The target is a DUF59 domain-containing protein.

Target sequence: MSTEEEIRNVLKQCYDPEIPVNIVDLGLVYGIEVKDKKVQVKMTLTAPGCPLAGFIVKDVEKKLKAIPGVDEADVQLVWDPPWSPDRMSDNAKKTLGFTR

Starting minibinder: GPADLDPEEEARWLLNVAREMIQWIRTADTEAERRRSRRRLRRMIRGASREQLEYILRVLRRHKGWYEGMGLERNARITQELIEVVEELLAEQ

The predicted pose of the binder on its target:
């Protein structure tokens, strides 16, 4: 199992506050970089201006730091490219009622 | 109530509200079921602050726009019914 895969599995425990689907299935994770014992994640949220954005970032960092061998976690919120529903996995689309 | 929650509790509460609304949009087929979902939403968000209600309303409007853009008219209609519940509560503030 790659270190990136292990990180993605932890990110599947993190949720967008507006949509009750994990951030990986929503397509909110734009990049993962690991160097030494530091993890850097680029991600977005489904809505710019979310009042809980700072809390979500800290929650993701906390969960990443709980991985054995990870000393630092830095989550960077980015807004470009903007998120759209097309980024969701098929399972997420089904869960949210975007399929007939 | 929800207005007294710290940020972690508030995030969990909002996630739970969103989960229930999505479930109702997916599954409430009869008028009786839709009426029940509206009553449950009102109960879940009782005591929410104006800011929390406005946030929930923005979420609902975004979802409605997505359903309309995808041609999912039933889902958009049910979402509009939930929007009206939140608008009523805002008007009572």
């Amino acid at each position: 199992m790659s270190t990136e895969e292990e990180i993605r599995n932890v990110l599947k425990q993190c949720y967008d506050p507006e949509i009750p689907v994990n951030i990986v299935d929503l397509g909110l994770v734009y990049g993962i970089e690991v160097k030494d014992k530091k993890v850097q994640v680029k991600m977005t949220l489904t809505a710019p201006g979310c009042p809980l954005a700072g809390f979500i970032v800290k929650d993701v960092e906390k969960k990443l730091k709980a991985i054995p061998g990870v000393d630092e976690a830095d989550v960077q919120l980015v807004w470009d490219p903007p998120w759209s529903p097309d980024r969701m996995s098929d399972n997420a689309k089904k869960t949210l009622g975007f399929t007939r | 109530g929800p207005a007294d929650l710290d940020p972690e509790e508030e995030a969990r509460w909002l996630l739970n509200v969103a989960r229930e609304m999505i479930q109702w949009i997916r599954t409430a087929d009869t008028e009786a079921e839709r009426r029940r979902s509206r009553r449950r939403l009102r109960r879940m968000i009782r005591g929410a602050s104006r800011e929390q209600l406005e946030y929930i309303l923005r979420v609902l409007r975004r979802h409605k726009g997505w359903y309309e853009g995808m041609g999912l008219e039933r889902n958009a209609r049910i979402t509009q019914e939930l929007i009206e519940v939140v608008e009523e509560l805002l008007a009572e503030q």

Every structure and effect on binding described here was predicted by a computational model, and none was measured.

## Variant 1: P7->W

P7, in the binder's first helix, only grazed target F55. Replacing it with tryptophan seemed not to matter for predicted binding, and the starting design remained the running best. The indole did settle against F55, but binder R74 also came close to target R100, and those like charges may have offset any gain.

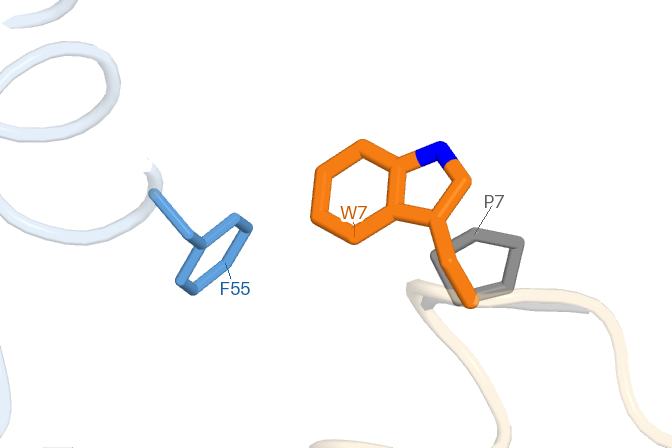
P7->W beside target F55, with the old binder laid onto the new pose, the old side chain gray, the new one orange and the target residue blue. In every panel, a dashed line is a polar contact in that particular model; the text goes by what most predictions agree on, which may be fewer bonds.

## Variant 2: M70->Y

Binder M70, in helix 3, rested on target F98. Per the model, M70->Y probably boosted affinity, and this variant became the running best. The tyrosine kept F98, reached target P85 and hydrogen-bonded to target D86. A ring with a polar tip likely suited this spot, where a hydrophobic patch meets an acidic residue.

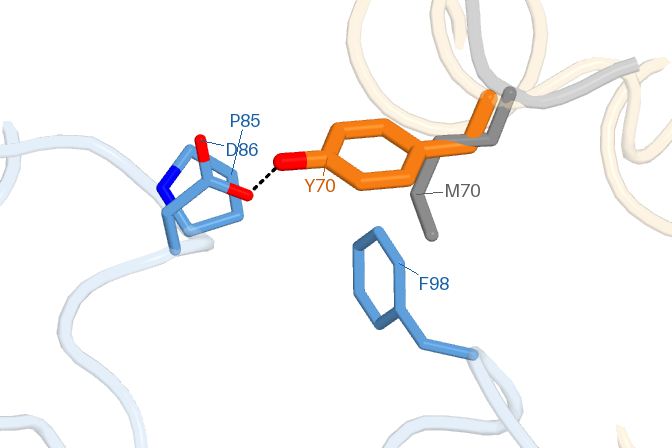
M70->Y with target P85, D86 and F98.

## Variant 3: N75->S

In binder helix 4, N75 hydrogen-bonded to the backbone of target G97. The predicted outcome of N75->S was a loss of binding, so asparagine stayed. The serine could not be placed reliably, which leaves the explanation tentative, but it may have been too short to reach that backbone.

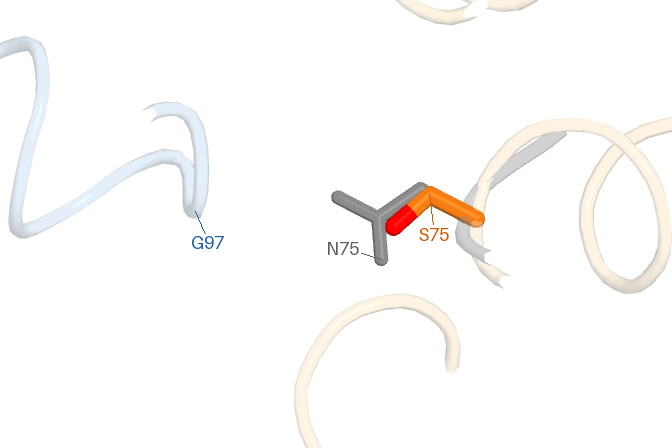
N75->S with target G97.

## Variant 4: H63->W

Binder H63, in helix 3, made only glancing contact with target E18 and I19. The binder with H63->W was expected to bind more avidly than the running best, and took its place. The tryptophan brushed the same residues just as lightly, so the contacts did not explain the gain.

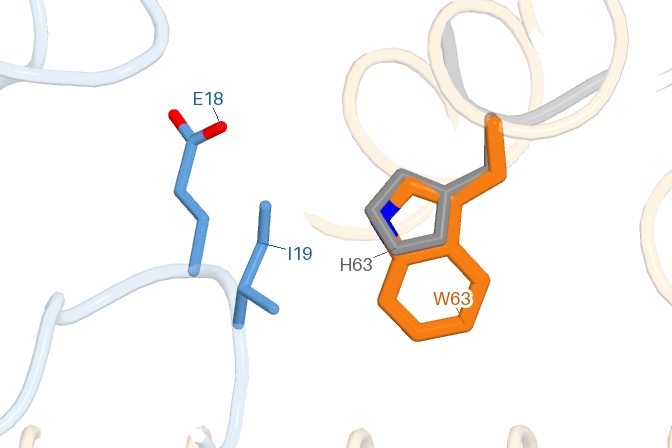
H63->W with target E18 and I19.

## Variant 5: Y70->L

By now binder Y70 lay against target P85 and F98 and hydrogen-bonded to both the side chain and backbone of D86. For this binder, Y70->L hindered predicted binding and was dropped. Leucine held only F98. Losing the ring and hydroxyl probably cost more than was recovered by a new hydrogen bond between binder R62 and target T46.

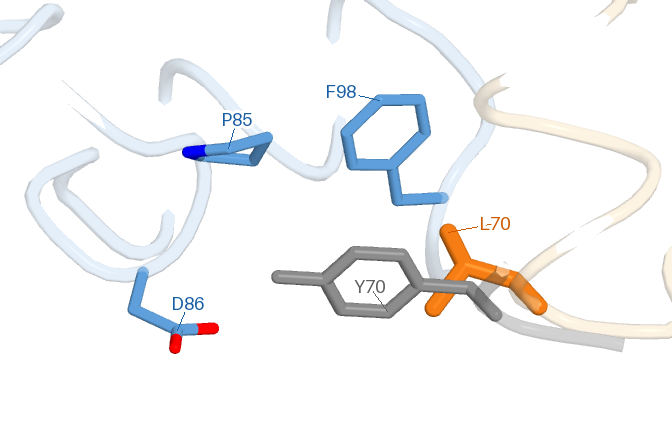
Y70->L with target P85, D86 and F98.

## Variant 6: L15->I

Binder L15, in helix 1, sat against target Y15 and P20. In the prediction, L15->I seemed to hurt binding badly, and leucine was retained. Isoleucine merely skimmed target D16, P17 and P20. The isomers are equally large, so shape was the likely problem: branching nearer the backbone puts less bulk out where this target loop lies.

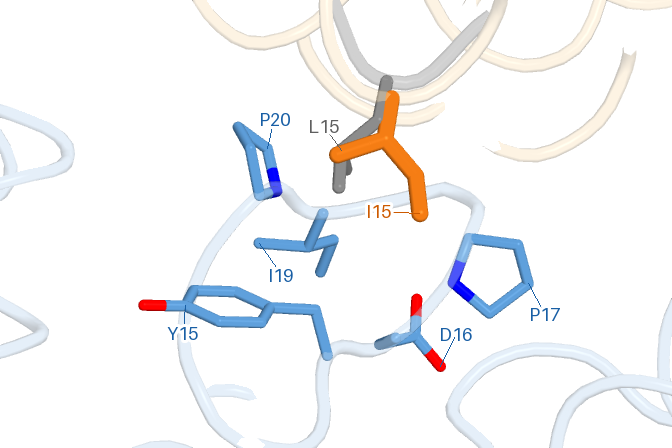
L15->I with target Y15, D16, P17, I19 and P20.

## Variant 7: N75->S

Serine again replaced binder N75, the partner of the target G97 backbone, this time with W63 present. Per the model, it probably lowered affinity sharply, and the running best stood. S75 lay at the very edge of contact with G97 and made no hydrogen bond, supporting the idea that reach mattered. New packing of binder R26 against target T95 and L96 did not compensate.

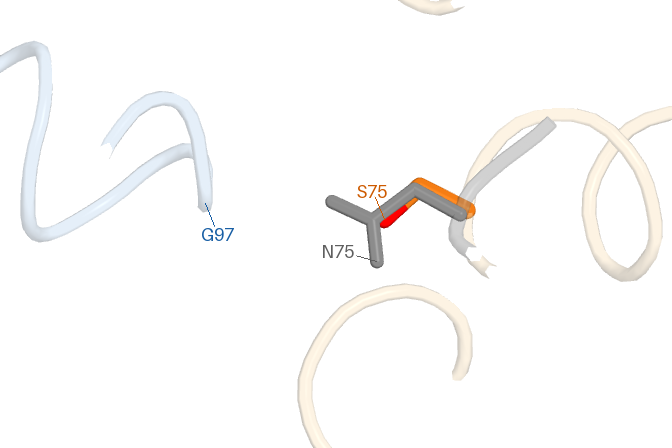
N75->S beside target G97.

## Variant 8: L14->Q + Y70->I

Binder L14, in helix 1, brushed target L52, while Y70 engaged target P85, D86 and F98. The computed outcome of the pair was a loss of engagement, and neither substitution was kept. Q14 lightly touched target P17 and L52, and I70 retained only F98. The resemblance to Y70->L pointed to the missing tyrosine, although a cost from glutamine could not be excluded.

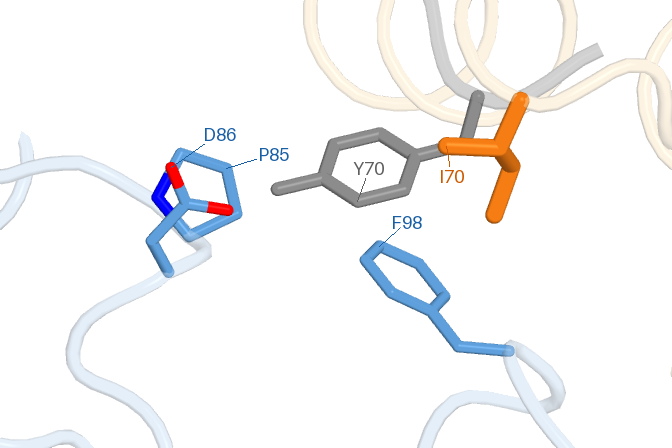
Y70->I with target P85, D86 and F98.

## Variant 9: D4->E + A11->I + V59->M

Binder D4, in a loop, had no lasting contact with the target. A11 in helix 1 touched target F55, and V59 in helix 3 touched target E18. With all three substitutions, the binder was expected to bind more avidly than the running best, and they were carried forward.

E4 still had no regular partner and M59 stayed on E18, but I11 spread across target L52, F55 and I56. Binder P7 and Y55 also gained packing against target F55 and C50, respectively. Fuller coverage of the hydrophobic target helix was a plausible reason, though no substitution was tested alone.

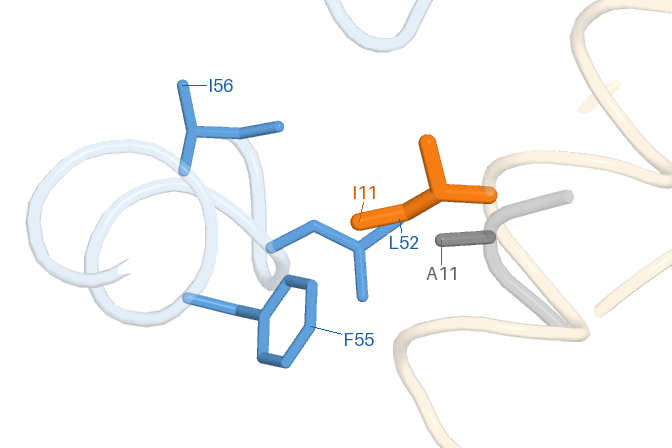
A11->I with target L52, F55 and I56.

## Variant 10: L15->F + L72->N

Binder L15 nestled against target Y15, P17 and P20, and the binder's loop residue L72 leaned on target F98. For this binder, the pair greatly hindered modelled binding and was discarded. F15 lost P17, while N72 exchanged its packing for a hydrogen bond to the target G97 backbone. Binder E8 also came off target F55. Either substitution could have spoiled the hydrophobic fit, and new hydrogen bonds did not rescue it.

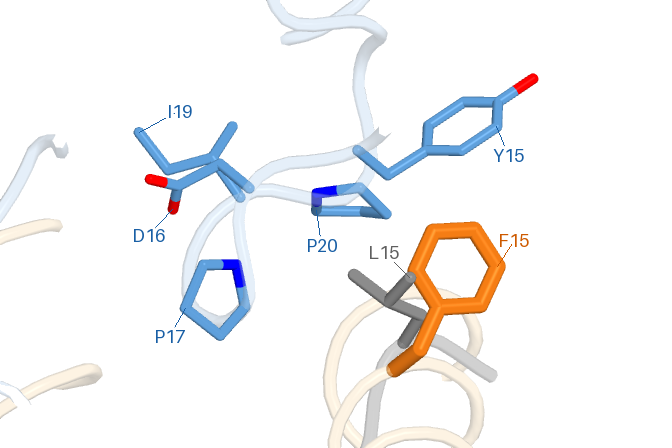
L15->F with target Y15, D16, P17, I19 and P20.

## Variant 11: A18->F

The methyl group of binder A18, in helix 1, met target P20. A18->F seemed to hurt predicted binding severely, so alanine remained. The phenyl ring lay against target E18 instead. Binder W63 gained packing on target I19, L96 and F98, while binder W66 lost I19. The ring was probably too large for the space beside P20 and disturbed its surroundings.

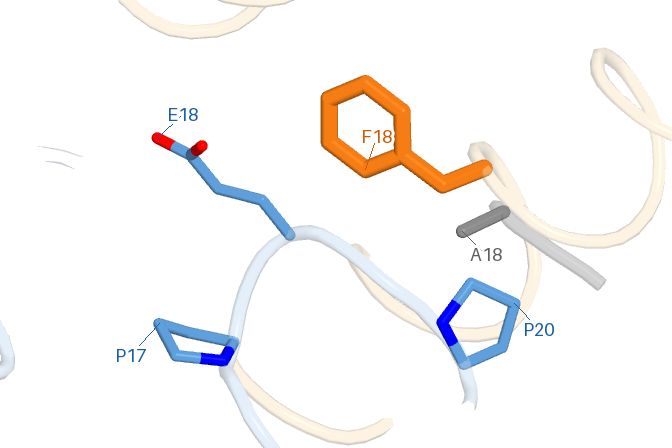
A18->F with target P17, E18 and P20.

## Variant 12: R19->Y + N75->H

Binder R19, in helix 1, lay along target P20, and N75 bonded to the target G97 backbone. Per the model, the two substitutions probably lowered affinity a great deal, and both were dropped. Y19 and H75 each preserved the old interaction, so the local contacts offered little explanation. Farther away, binder E8 and I11 lost target F55, suggesting a shift of helix 1 that could not be assigned to either change.

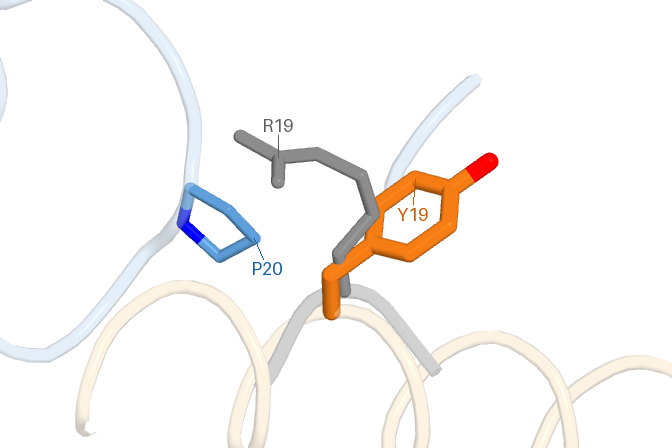
R19->Y with target P20.

## Variant 13: E10->M + G65->S

Binder E10, in helix 1, grazed target L52, and G65, in helix 3, had no consistent target partner. The predicted outcome was improved engagement, making this variant the running best. Neither new side chain added contacts, although binder L15 gained target I19 and binder Y55 lost target C50. Replacing a helical glycine may have steadied the binder, or methionine may have suited the nonpolar neighborhood better, but the contacts did not settle it.

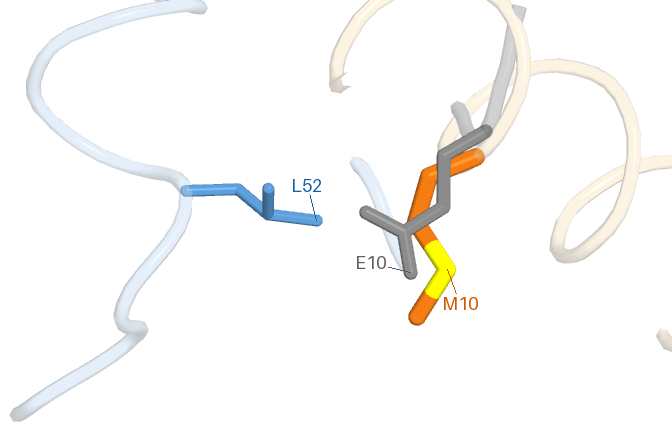
E10->M with target L52.

## Variant 14: M59->V + W66->I + Y67->F

Along binder helix 3, M59 touched target E18, and W66 spanned target I19, W83, P85 and F98. Binder Y67 rested on F98 and hydrogen-bonded to the target L96 backbone. The substituted binder was expected to bind less avidly than the running best and was set aside.

V59 kept E18, but I66 lost I19 and W83, and F67 lacked the hydroxyl for the backbone bond. Contacts also shifted around target E18, which gained a salt bridge with binder R58 and lost a hydrogen bond with binder Y55. The losses at 66 and 67 were likely contributors, though their shares could not be separated.

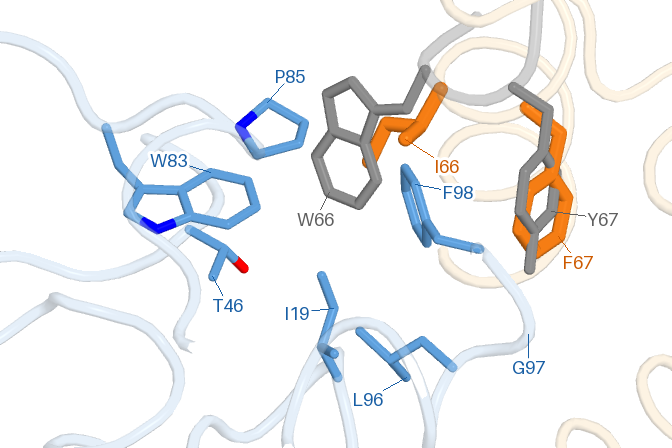
W66->I + Y67->F with target I19, T46, W83, P85, L96, G97 and F98.

## Variant 15: A18->F

Phenylalanine was tried again at binder A18, which still sat against target P20 now that M10 and S65 were present. For this binder, A18->F strongly hindered computed binding and was not kept. The ring again went to target E18, and this time binder I11 lost target I56. The repeat strengthened the inference that there was little room here.

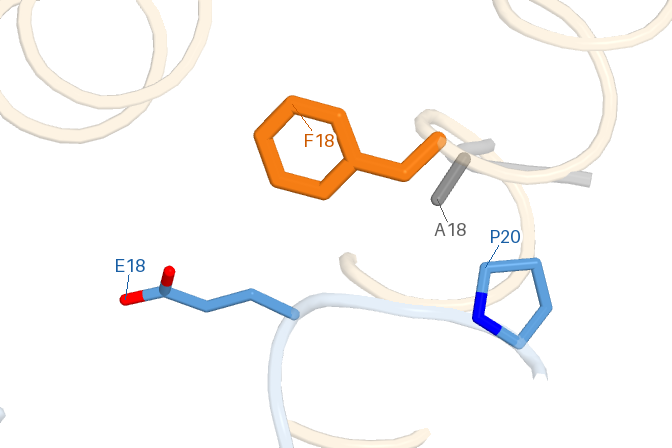
A18->F with target E18 and P20.

## Variant 16: R26->H

Binder R26, in helix 1, hydrogen-bonded to the backbone of target K94 and lay against G97. In the model, R26->H seemed to hurt binding greatly, so arginine stayed. Histidine bonded to the backbone of target T95 and G97 and packed along T95, L96 and G97, but the K94 bond disappeared and binder L15 lost target I19. The shorter, mostly neutral side chain may have made its contacts at the expense of the wider fit.

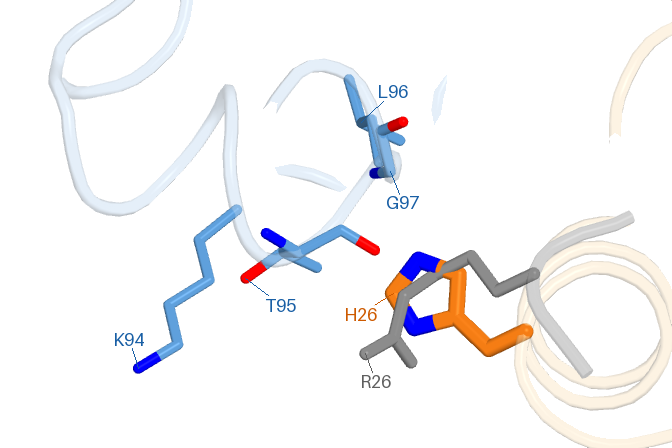
R26->H with target K94, T95, L96 and G97.

## The final design

The overall best was variant 13, which carried D4->E + E10->M + A11->I + V59->M + H63->W + G65->S + M70->Y. Its predicted binding was far better than that of the starting design, and its interface was modelled with confidence.

Final sequence: GPAELDPEEMIRWLLNVAREMIQWIRTADTEAERRRSRRRLRRMIRGASREQLEYILRMLRRWKSWYEGYGLERNARITQELIEVVEELLAEQ

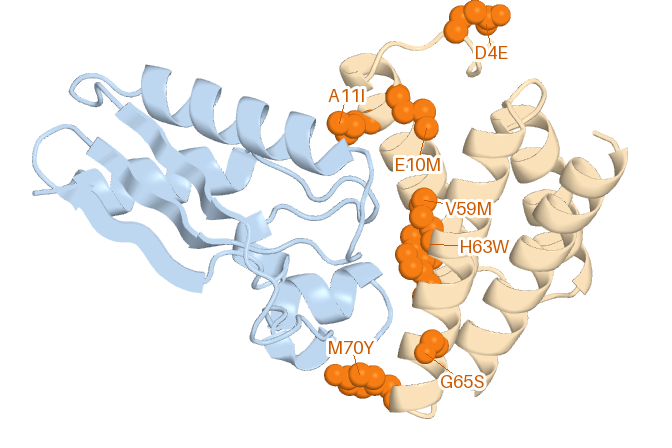
The whole final complex, with the target pale blue, the binder pale orange and the side chains that differ from the start as orange spheres.

## What this target wants

On binder helix 1, the predictions favored closely fitted aliphatic side chains: leucine at 15 against target Y15, P17 and I19, and a small alanine at 18 beside target P20. Isoleucine at 11, covering target L52, F55 and I56, belonged to a favorable combination.

On binder helix 3, they favored large aromatics, most clearly tyrosine at 70, which joined packing on target P85 and F98 with hydrogen bonds to D86. Binder W66 and Y67 appeared worth preserving, and W63 was preferred without an evident contact to explain it. Binder Y55, M59 and R62 surrounded target E18 with a hydrogen bond, packing and a salt bridge, although Y55 and R62 were never varied. Along the target backbone from K94 to G97, the favored polar partners were binder R26 and N75.

The predictions argued against isoleucine at binder position 15, a bulky ring at 18, histidine at 26, aliphatic residues at 70 and serine at 75. Added contacts alone did not ensure better predicted binding, especially when existing ones were lost.